# Fitting a nanobody to a LexA family protein

Our starting design is a 120-residue nanobody that rests mainly on its CDR3 loop, with help from its framework and CDR1. Its target is a LexA family protein from Xanthomonadaceae, possibly a single domain of it.

Target: MATFFAQADTGTSMVGFGIRPGDTLIVDRSRTPRSGDIVMVNWEGGFTVKKLVQRRGRFELHSSAEDIPPIIVPPDIELDVWGVVTWSFTRHA

Starting nanobody: EVQLVESGGGLVQPGGSLRLSCTTSTSVSRILANGWYRQAPGKQRELVASIASDGSTEYADSMKGRFTISRDNARNTVFLEMNNLTTEDTAVYYCNAFVLTPNGRLRSYWGQGTQVTVSS

This is the structural model for those sequences.
Amino acid sequence: MATFFAQADTGTSMVGFGIRPGDTLIVDRSRTPRSGDIVMVNWEGGFTVKKLVQRRGRFELHSSAEDIPPIIVPPDIELDVWGVVTWSFTRHA
Amino acid sequence: EVQLVESGGGLVQPGGSLRLSCTTSTSVSRILANGWYRQAPGKQRELVASIASDGSTEYADSMKGRFTISRDNARNTVFLEMNNLTTEDTAVYYCNAFVLTPNGRLRSYWGQGTQVTVSS
Repeated sequence: MATFFAQADTGTSMVGFGIRPGDTLIVDRSRTPRSGDIVMVNWEGGFTVKKLVQRRGRFELHSSAEDIPPIIVPPDIELDVWGVVTWSFTRHA
Repeated sequence: EVQLVESGGGLVQPGGSLRLSCTTSTSVSRILANGWYRQAPGKQRELVASIASDGSTEYADSMKGRFTISRDNARNTVFLEMNNLTTEDTAVYYCNAFVLTPNGRLRSYWGQGTQVTVSS
């Protein structure tokens, strides 16, 4: 099993997808990412959490914030998806 | 490296049919999905149809049941059957693939395109 724990460092950008600041994430590195998955991805030298979308013949990385445009992955870039987020947990205390 | 090779384009009369093929040349990358897009002169490239590795399909509304996408997984070949063609279908048709590379990364590829011309 390739299951890992990570802390969300997303601010409010992923709240519309159910991920709140500081959530504990369960990340599965054995899963092949599919369109619609929430993924931990290495982008521009850092890891971030985004929704992976296959659209208009390209991969896109989406946040849930309407005022943040999606990242359009150029065809010449090999996108490094570290793992698929399968669960998130919000601590209330 | 992945290359996509389209074939089957050409000149056809209105009401005619064509079958486009696109073969993805890879022995090590895993095909996650394929698509056909088209671009007419002066217009934006638009989705025609797509098919995922699980067989699920999507069609642009404007195809009105005239086009069918299918895939031969054994040959890494995707097809577009085009029926009842009109002059509005004249465009360059592009094959697209989404892949998982052997080092675990995701990438998309486009073919060079094949011309379809519907003219009387």

Numbering runs sequentially along each chain rather than by an antibody scheme, and residues are the nanobody's unless marked as the target's. In CDR3, L106 sits in a hydrophobic patch while R105 forms a salt bridge with target D80. Framework residues Y37 and W110 lean against target R56 and G57.

All structures and outcomes here are a model's predictions, plausible but never measured. Each round modifies the parent, the best design so far.

## CDR3 and the hydrophobic patch

Problem: Round 1 makes S53W/L106I. S53 has no lasting contact, while L106 nestles among target P33, L52, F59, L79 and V81 and hydrogen-bonds to the L79 backbone. What happens?

Solution: Computed binding drops sharply, and the model cannot place the nanobody reliably. Isoleucine branches near the backbone and may fit the patch poorly, though the tryptophan could contribute.

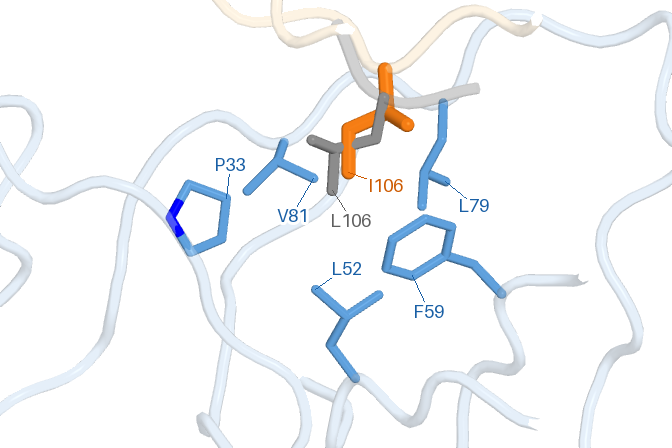
L106I beside target P33, L52, F59, L79 and V81, with the old side chain gray, the new one orange and target residues blue. These views use one predicted model apiece and draw its polar contacts as dashes; the text counts only contacts that most of the models share.

Problem: R30 hydrogen-bonds to target T32, and T101 grazes target E78. How does R30Y/T101S fare?

Solution: Computed binding goes far down, with no dependable pose. Losing arginine's hydrogen bond is one possible cause.

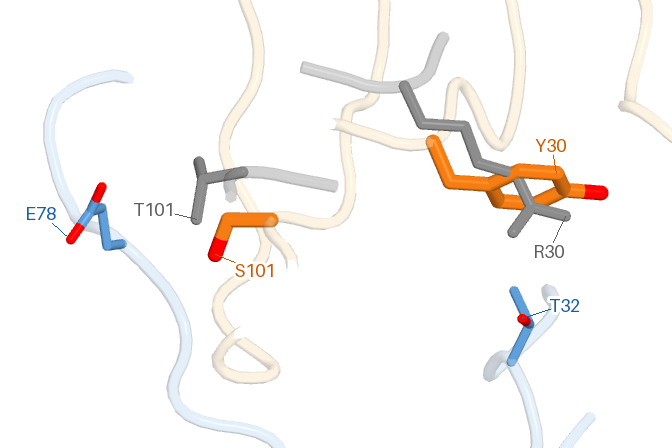
R30Y/T101S near target T32 and E78.

Problem: G104 only brushes target V81, and L106 occupies the patch. What comes of enlarging both with G104A/L106W?

Solution: The result is a steep fall in computed binding and an uncertain placement. Tryptophan's double ring may be too bulky here.

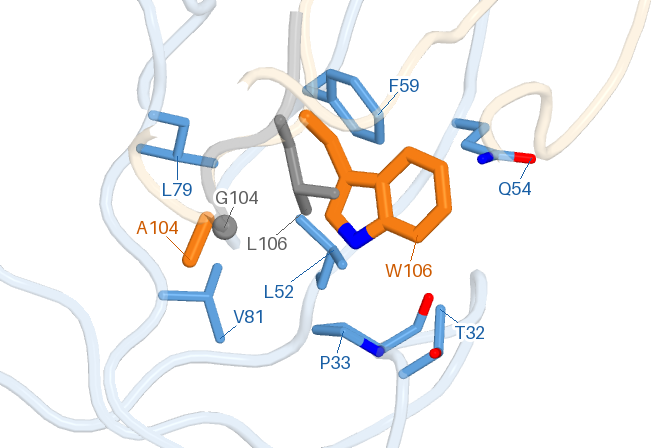
G104A/L106W overlaid on the parent's pose, near target P33, L52, F59, L79 and V81.

Problem: F98 lies against target Q54, G57, R58 and F59, beside L106 in the patch. What about shrinking both with F98S/L106V?

Solution: Down goes computed binding, by a wide margin, and no clear pose emerges. Both substitutions remove nonpolar surface, probably leaving target F59 poorly covered.

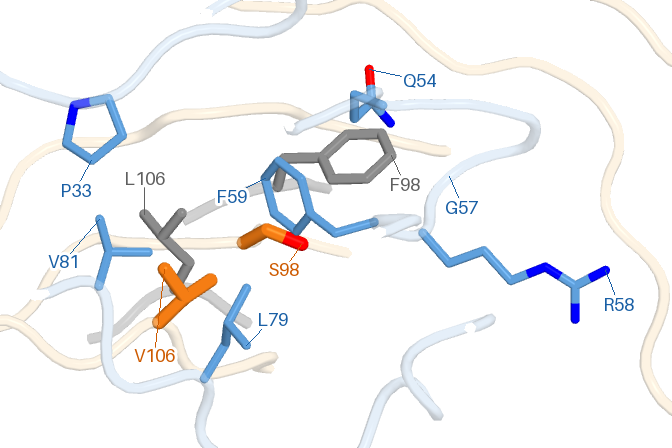
F98S/L106V around target Q54, G57, F59 and L79.

Problem: R107 runs along target D76, I77 and E78 and hydrogen-bonds to the target P75 backbone. G104 skims target V81. What does G104P/R107V do?

Solution: Computed binding goes down, and the pose is uncertain. Valine lacks arginine's reach and charge, while proline restricts the loop and cannot donate a backbone hydrogen bond.

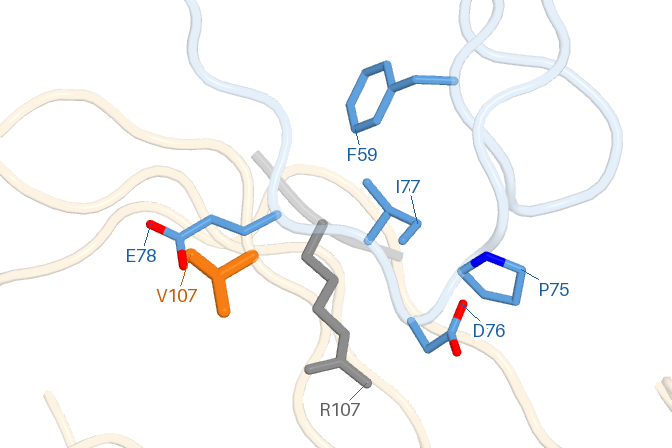
R107V beside target P75, D76, I77 and E78.

Problem: A33I/L106E changes a residue that just reaches target Q54, along with the leucine in the patch. Which way does it go?

Solution: Computed binding plunges, leaving no trustworthy pose. Burying a charge among hydrophobic side chains is the likely cost.

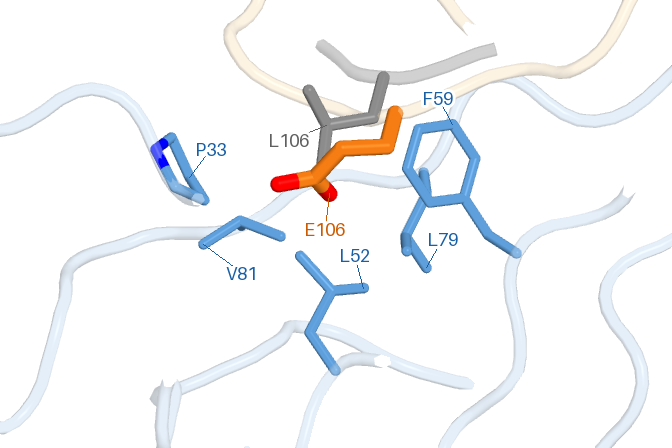
L106E overlaid on the parent's pose, among target P33, L52, F59, L79 and V81.

## Around target R29, P33 and V81

Problem: Round 7 combines S53W/L100Y/G104R. S53 lacks a stable partner, L100 grazes target T32, and G104 grazes target V81. What is the effect?

Solution: Computed binding goes up, and this becomes the parent. W53 rests against target R34. Y100 covers target T32, P33 and V81 and hydrogen-bonds to the V81 backbone. R104 pairs its backbone with target V81 and, despite the like charge, lies along target R29 and bonds to its backbone.

The nanobody also shifts, bringing I31 to target R34 and L32 to target P33 and F59, while N96 leaves target G57. The broader grip probably helps, though no single substitution can claim the gain.

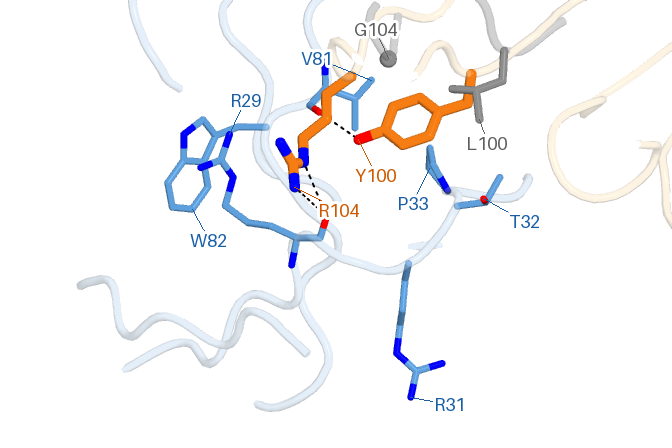
L100Y/G104R beside target R29, T32, P33 and V81.

Problem: R104 now engages target R29 and V81, and R105 lies against target E78 and bridges to D80. What follows from R104D/R105F?

Solution: Computed binding falls heavily, without a reliable pose. Aspartate might seem a natural partner for target R29, but it probably cannot replace arginine's long reach.

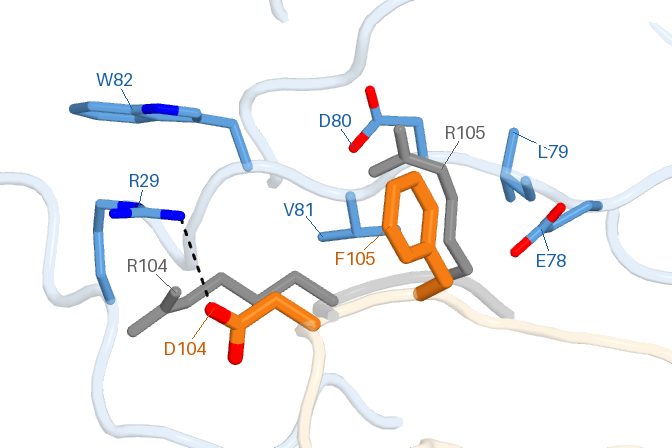
R104D/R105F near target R29, E78, D80 and V81.

Problem: E58 hydrogen-bonds to the backbone of target R56, and Y100 spans target T32, P33 and V81. How does E58V/Y100Q compare?

Solution: There is a large loss of computed binding. V58 keeps no firm contact, Q100 only skims target T32 and P33, and the pose shifts, breaking contacts made by I31 and L32. Both lost side chains plausibly helped hold the nanobody in place.

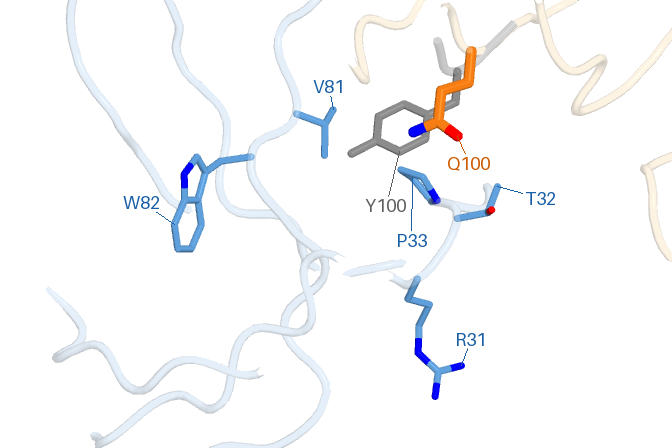
Y100Q near target T32, P33 and V81.

Problem: I31 makes a backbone hydrogen bond to target R34, and S108 brushes target P75. What does I31L/S108A change?

Solution: Computed binding rises, and both substitutions carry forward. Each position keeps its contact, and S29 gains a backbone hydrogen bond to target T32. CDR1 may settle better, but the contacts explain little.

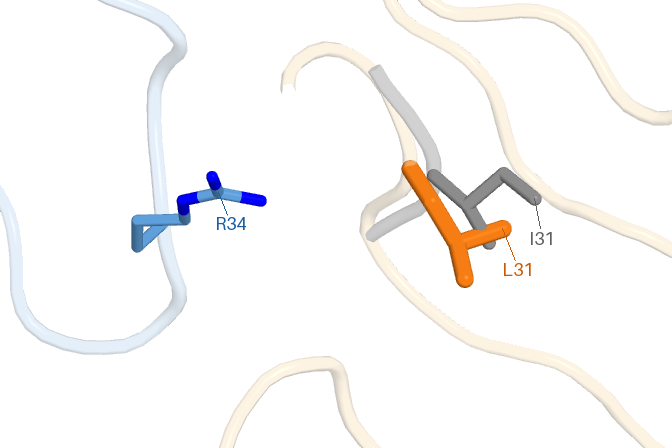
I31L beside target R34.

Problem: A52 lightly touches target Q54, while R104 holds target R29 and V81. Where does A52S/R104L lead?

Solution: It sends computed binding down. S52 behaves like the alanine, and L104 keeps the backbone bond to target V81 but loses R29. S29 loses its hydrogen bonds too. Leucine's inability to make a side-chain hydrogen bond may matter.

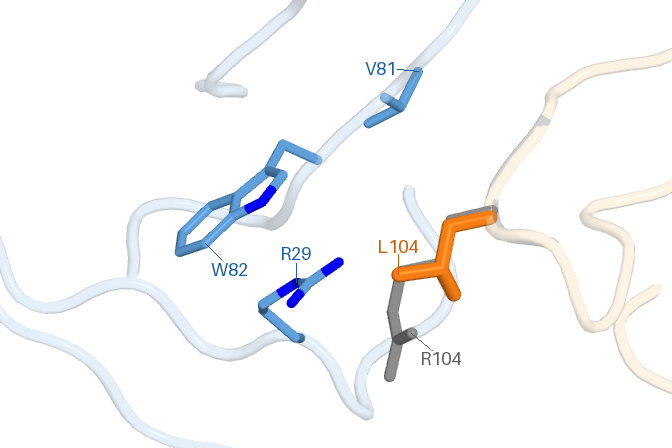
R104L near target R29, V81 and W82.

Problem: F98 rests on target F59, Y100 on target T32, P33 and V81, and R104 on target R29. What happens with F98L/Y100I/R104E?

Solution: Computed binding goes steeply down. L98 reaches target Q54, G57 and F59, but I100 merely grazes T32 and E104 has no stable partner. The pose moves and CDR1 loses its backbone bonds, suggesting that this side of the interface loosens as a unit.

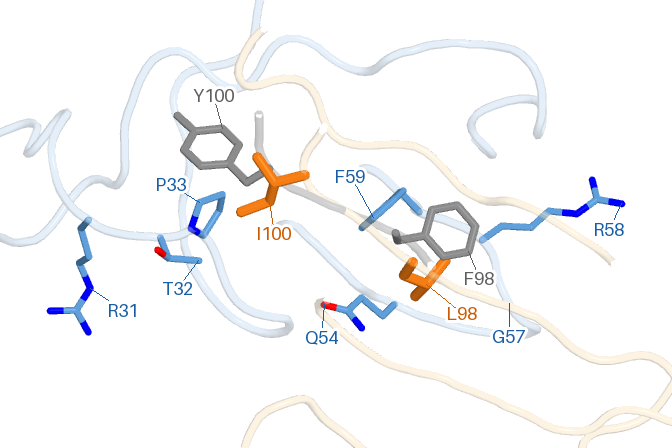
F98L/Y100I near target T32, P33, Q54, G57 and F59.

Problem: F98I/Y100T replaces the ring against target F59 and the ring over target T32, P33 and V81. How does it do?

Solution: A big drop in computed binding comes with an unresolved pose. Short, branched side chains probably cannot cover the same surface.

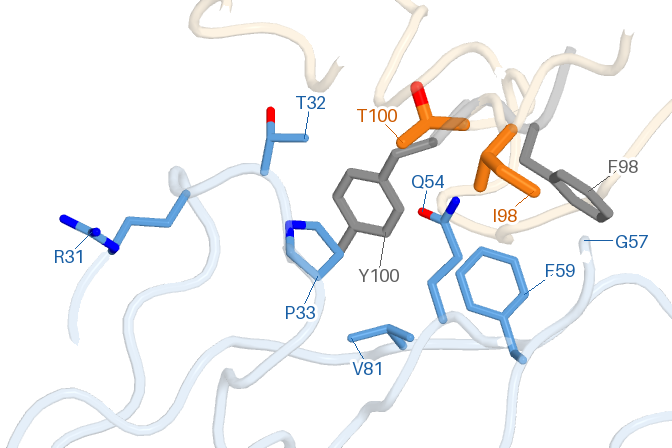
F98I/Y100T near target T32, P33, F59 and V81.

## The acidic edge and the neighboring patch

Problem: S50 brushes target Q54 and G57, and R105 lies along target E78 and D80. What is the verdict on S50V/R105Y?

Solution: Computed binding holds about level, and the parent stays. V50 remains peripheral, Y105 lies across target E78, L79 and D80, and S29 loses its backbone bonds. Surface coverage may matter as much as charge at 105.

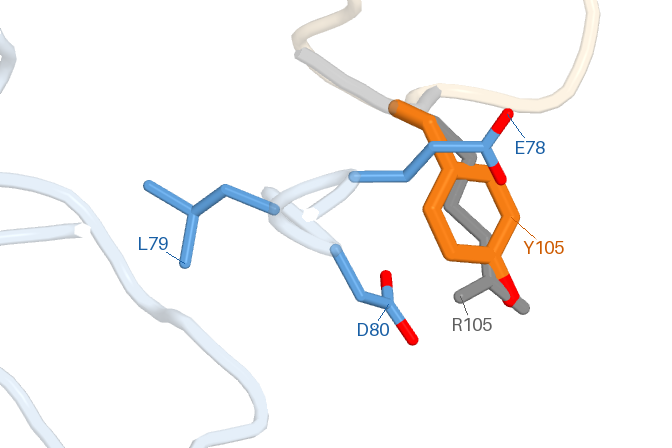
R105Y beside target E78, L79 and D80.

Problem: R105 contacts target E78 and D80, and R107 now forms a salt bridge with E78. What about R105S/R107N?

Solution: Computed binding sinks a long way. S105 hardly reaches target E78 and L79, and N107 touches E78 without a salt bridge. The loop probably misses both coverage and charge pairing.

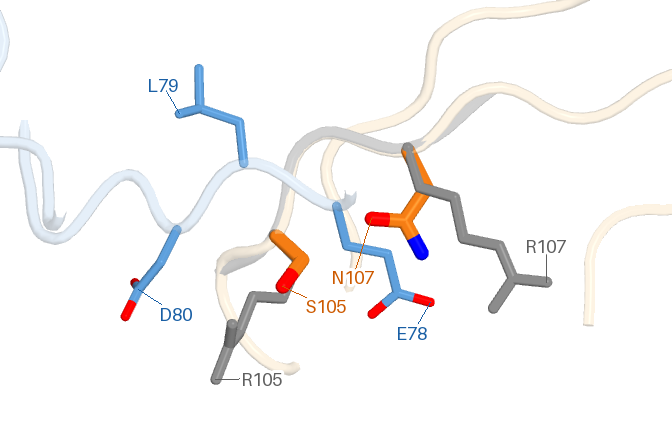
R105S/R107N beside target E78, L79 and D80.

Problem: A52 skims target Q54, and in this parent L106 contacts target L52, F59 and L79. What does A52E/L106Y bring?

Solution: Computed binding goes sharply down, and the model finds no convincing placement. Tyrosine's hydroxyl may be unwelcome in the patch, or glutamate may crowd the interface.

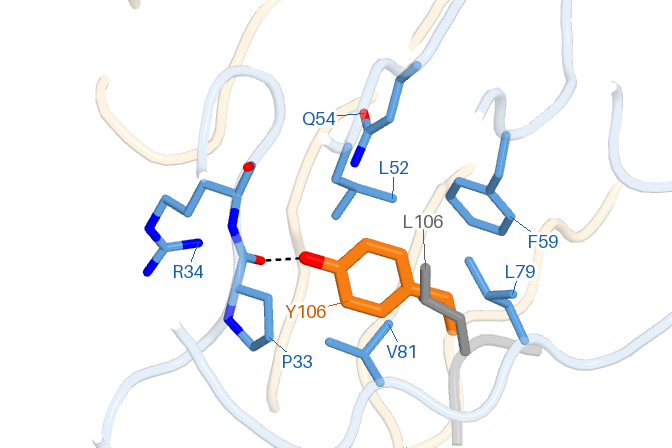
L106Y among target P33, L52, F59, L79 and V81.

Problem: R104 lies beside target R29, and R105 beside target E78 and D80. What is the result of R104E/R105K?

Solution: Computed binding declines steeply. Yet E104 forms a salt bridge with target R29, and K105 forms one with target D80. The hydrogen bond to the R29 backbone disappears, as do contacts from S29 and E58, so the new charge pairs apparently fail to compensate.

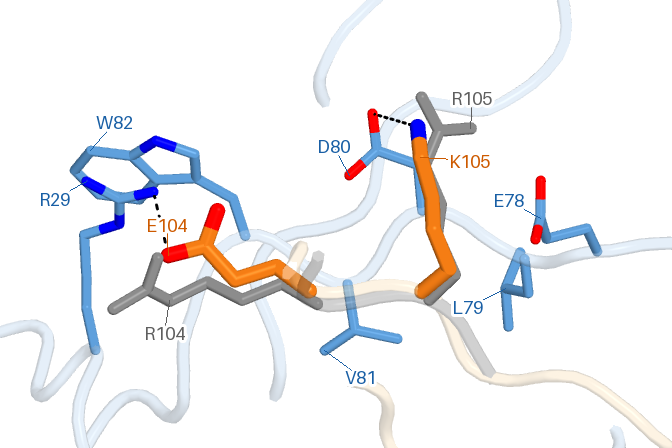
R104E/R105K near target R29, E78, D80 and V81.

Problem: L106 sits against target L52, F59 and L79, and R107 bridges to target E78. How does L106F/R107S turn out?

Solution: Computed binding goes down. F106 extends to target P33 and V81, while S107 replaces the salt bridge with a hydrogen bond. S29 loses its backbone bonds, and Y100 no longer rests against target V81. The missing charge may outweigh the fuller patch.

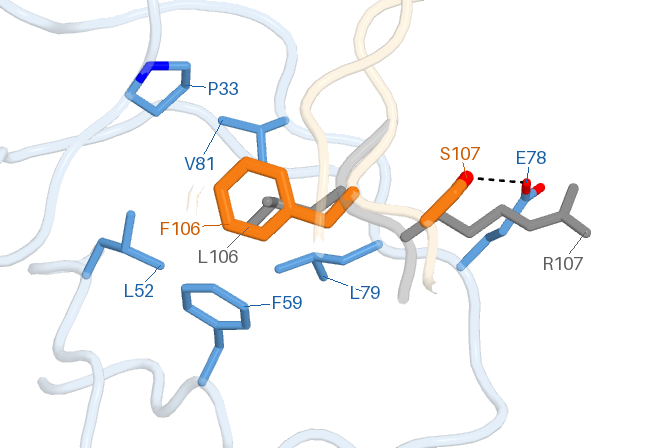
L106F/R107S near target P33, L52, F59, E78, L79 and V81.

Problem: S29 makes backbone hydrogen bonds to target T32 and R34, and L106 contacts target L52, F59 and L79. What happens with S29P/L106F?

Solution: Computed binding goes up, making this the new parent. P29 has no lasting contact, and Y100 again eases off target V81. F106 touches target P33, L52, F59, L79 and V81 and keeps the backbone bond to L79.

The contrast with the previous round suggests that phenylalanine suits the patch when R107 is retained, although proline might also help by stiffening CDR1.

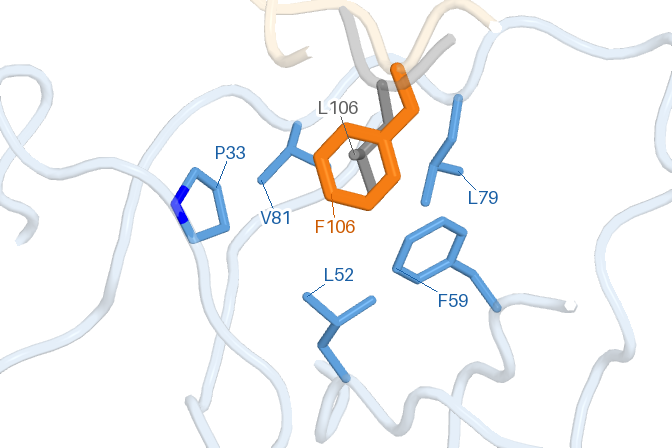
L106F among target P33, L52, F59, L79 and V81.

## The whole interface

Round 19 gives the best design, carrying S29P/I31L/S53W/L100Y/G104R/L106F/S108A. Its computed binding is far above that of the start, and the model is confident in its interface.

Final nanobody: EVQLVESGGGLVQPGGSLRLSCTTSTSVPRLLANGWYRQAPGKQRELVASIAWDGSTEYADSMKGRFTISRDNARNTVFLEMNNLTTEDTAVYYCNAFVYTPNRRFRAYWGQGTQVTVSS

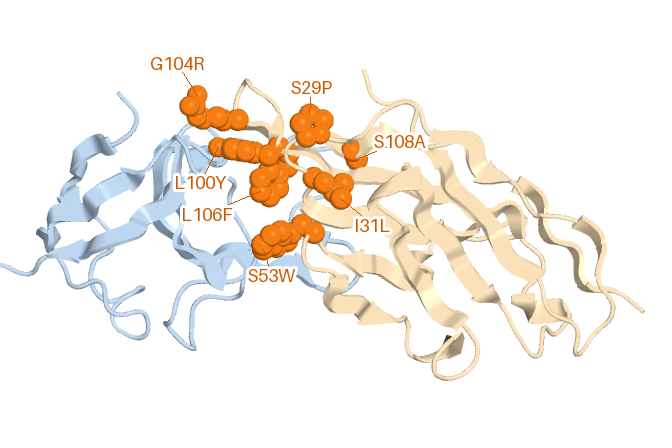
The final complex, with the target pale blue, the nanobody pale orange and side chains that differ from the start as orange spheres.

The predictions favor a CDR3 that covers the target's hydrophobic patch while hydrogen-bonding to the backbone of target L79 and V81. Position 106 suits leucine or phenylalanine, supported by F98 against target F59 and Y100 over target T32 and P33.

At the edges, they favor arginine at 104 to reach the backbone of target R29, arginine at 107 to pair with target E78, and a large side chain such as arginine or tyrosine at 105. Outside CDR3, the best design uses L31 and W53 at target R34, L32 at target F59, and E58, L47 and Y37 around target R56 and G57.

Because substitutions always came in groups, the warnings are tentative. The predictions argue against isoleucine, valine, glutamate, tyrosine or tryptophan at 106, against losing the rings at 98 and 100, and against short, neutral residues at 105 and 107. They also disfavor an acidic residue at 104, however inviting a salt bridge to target R29 may look.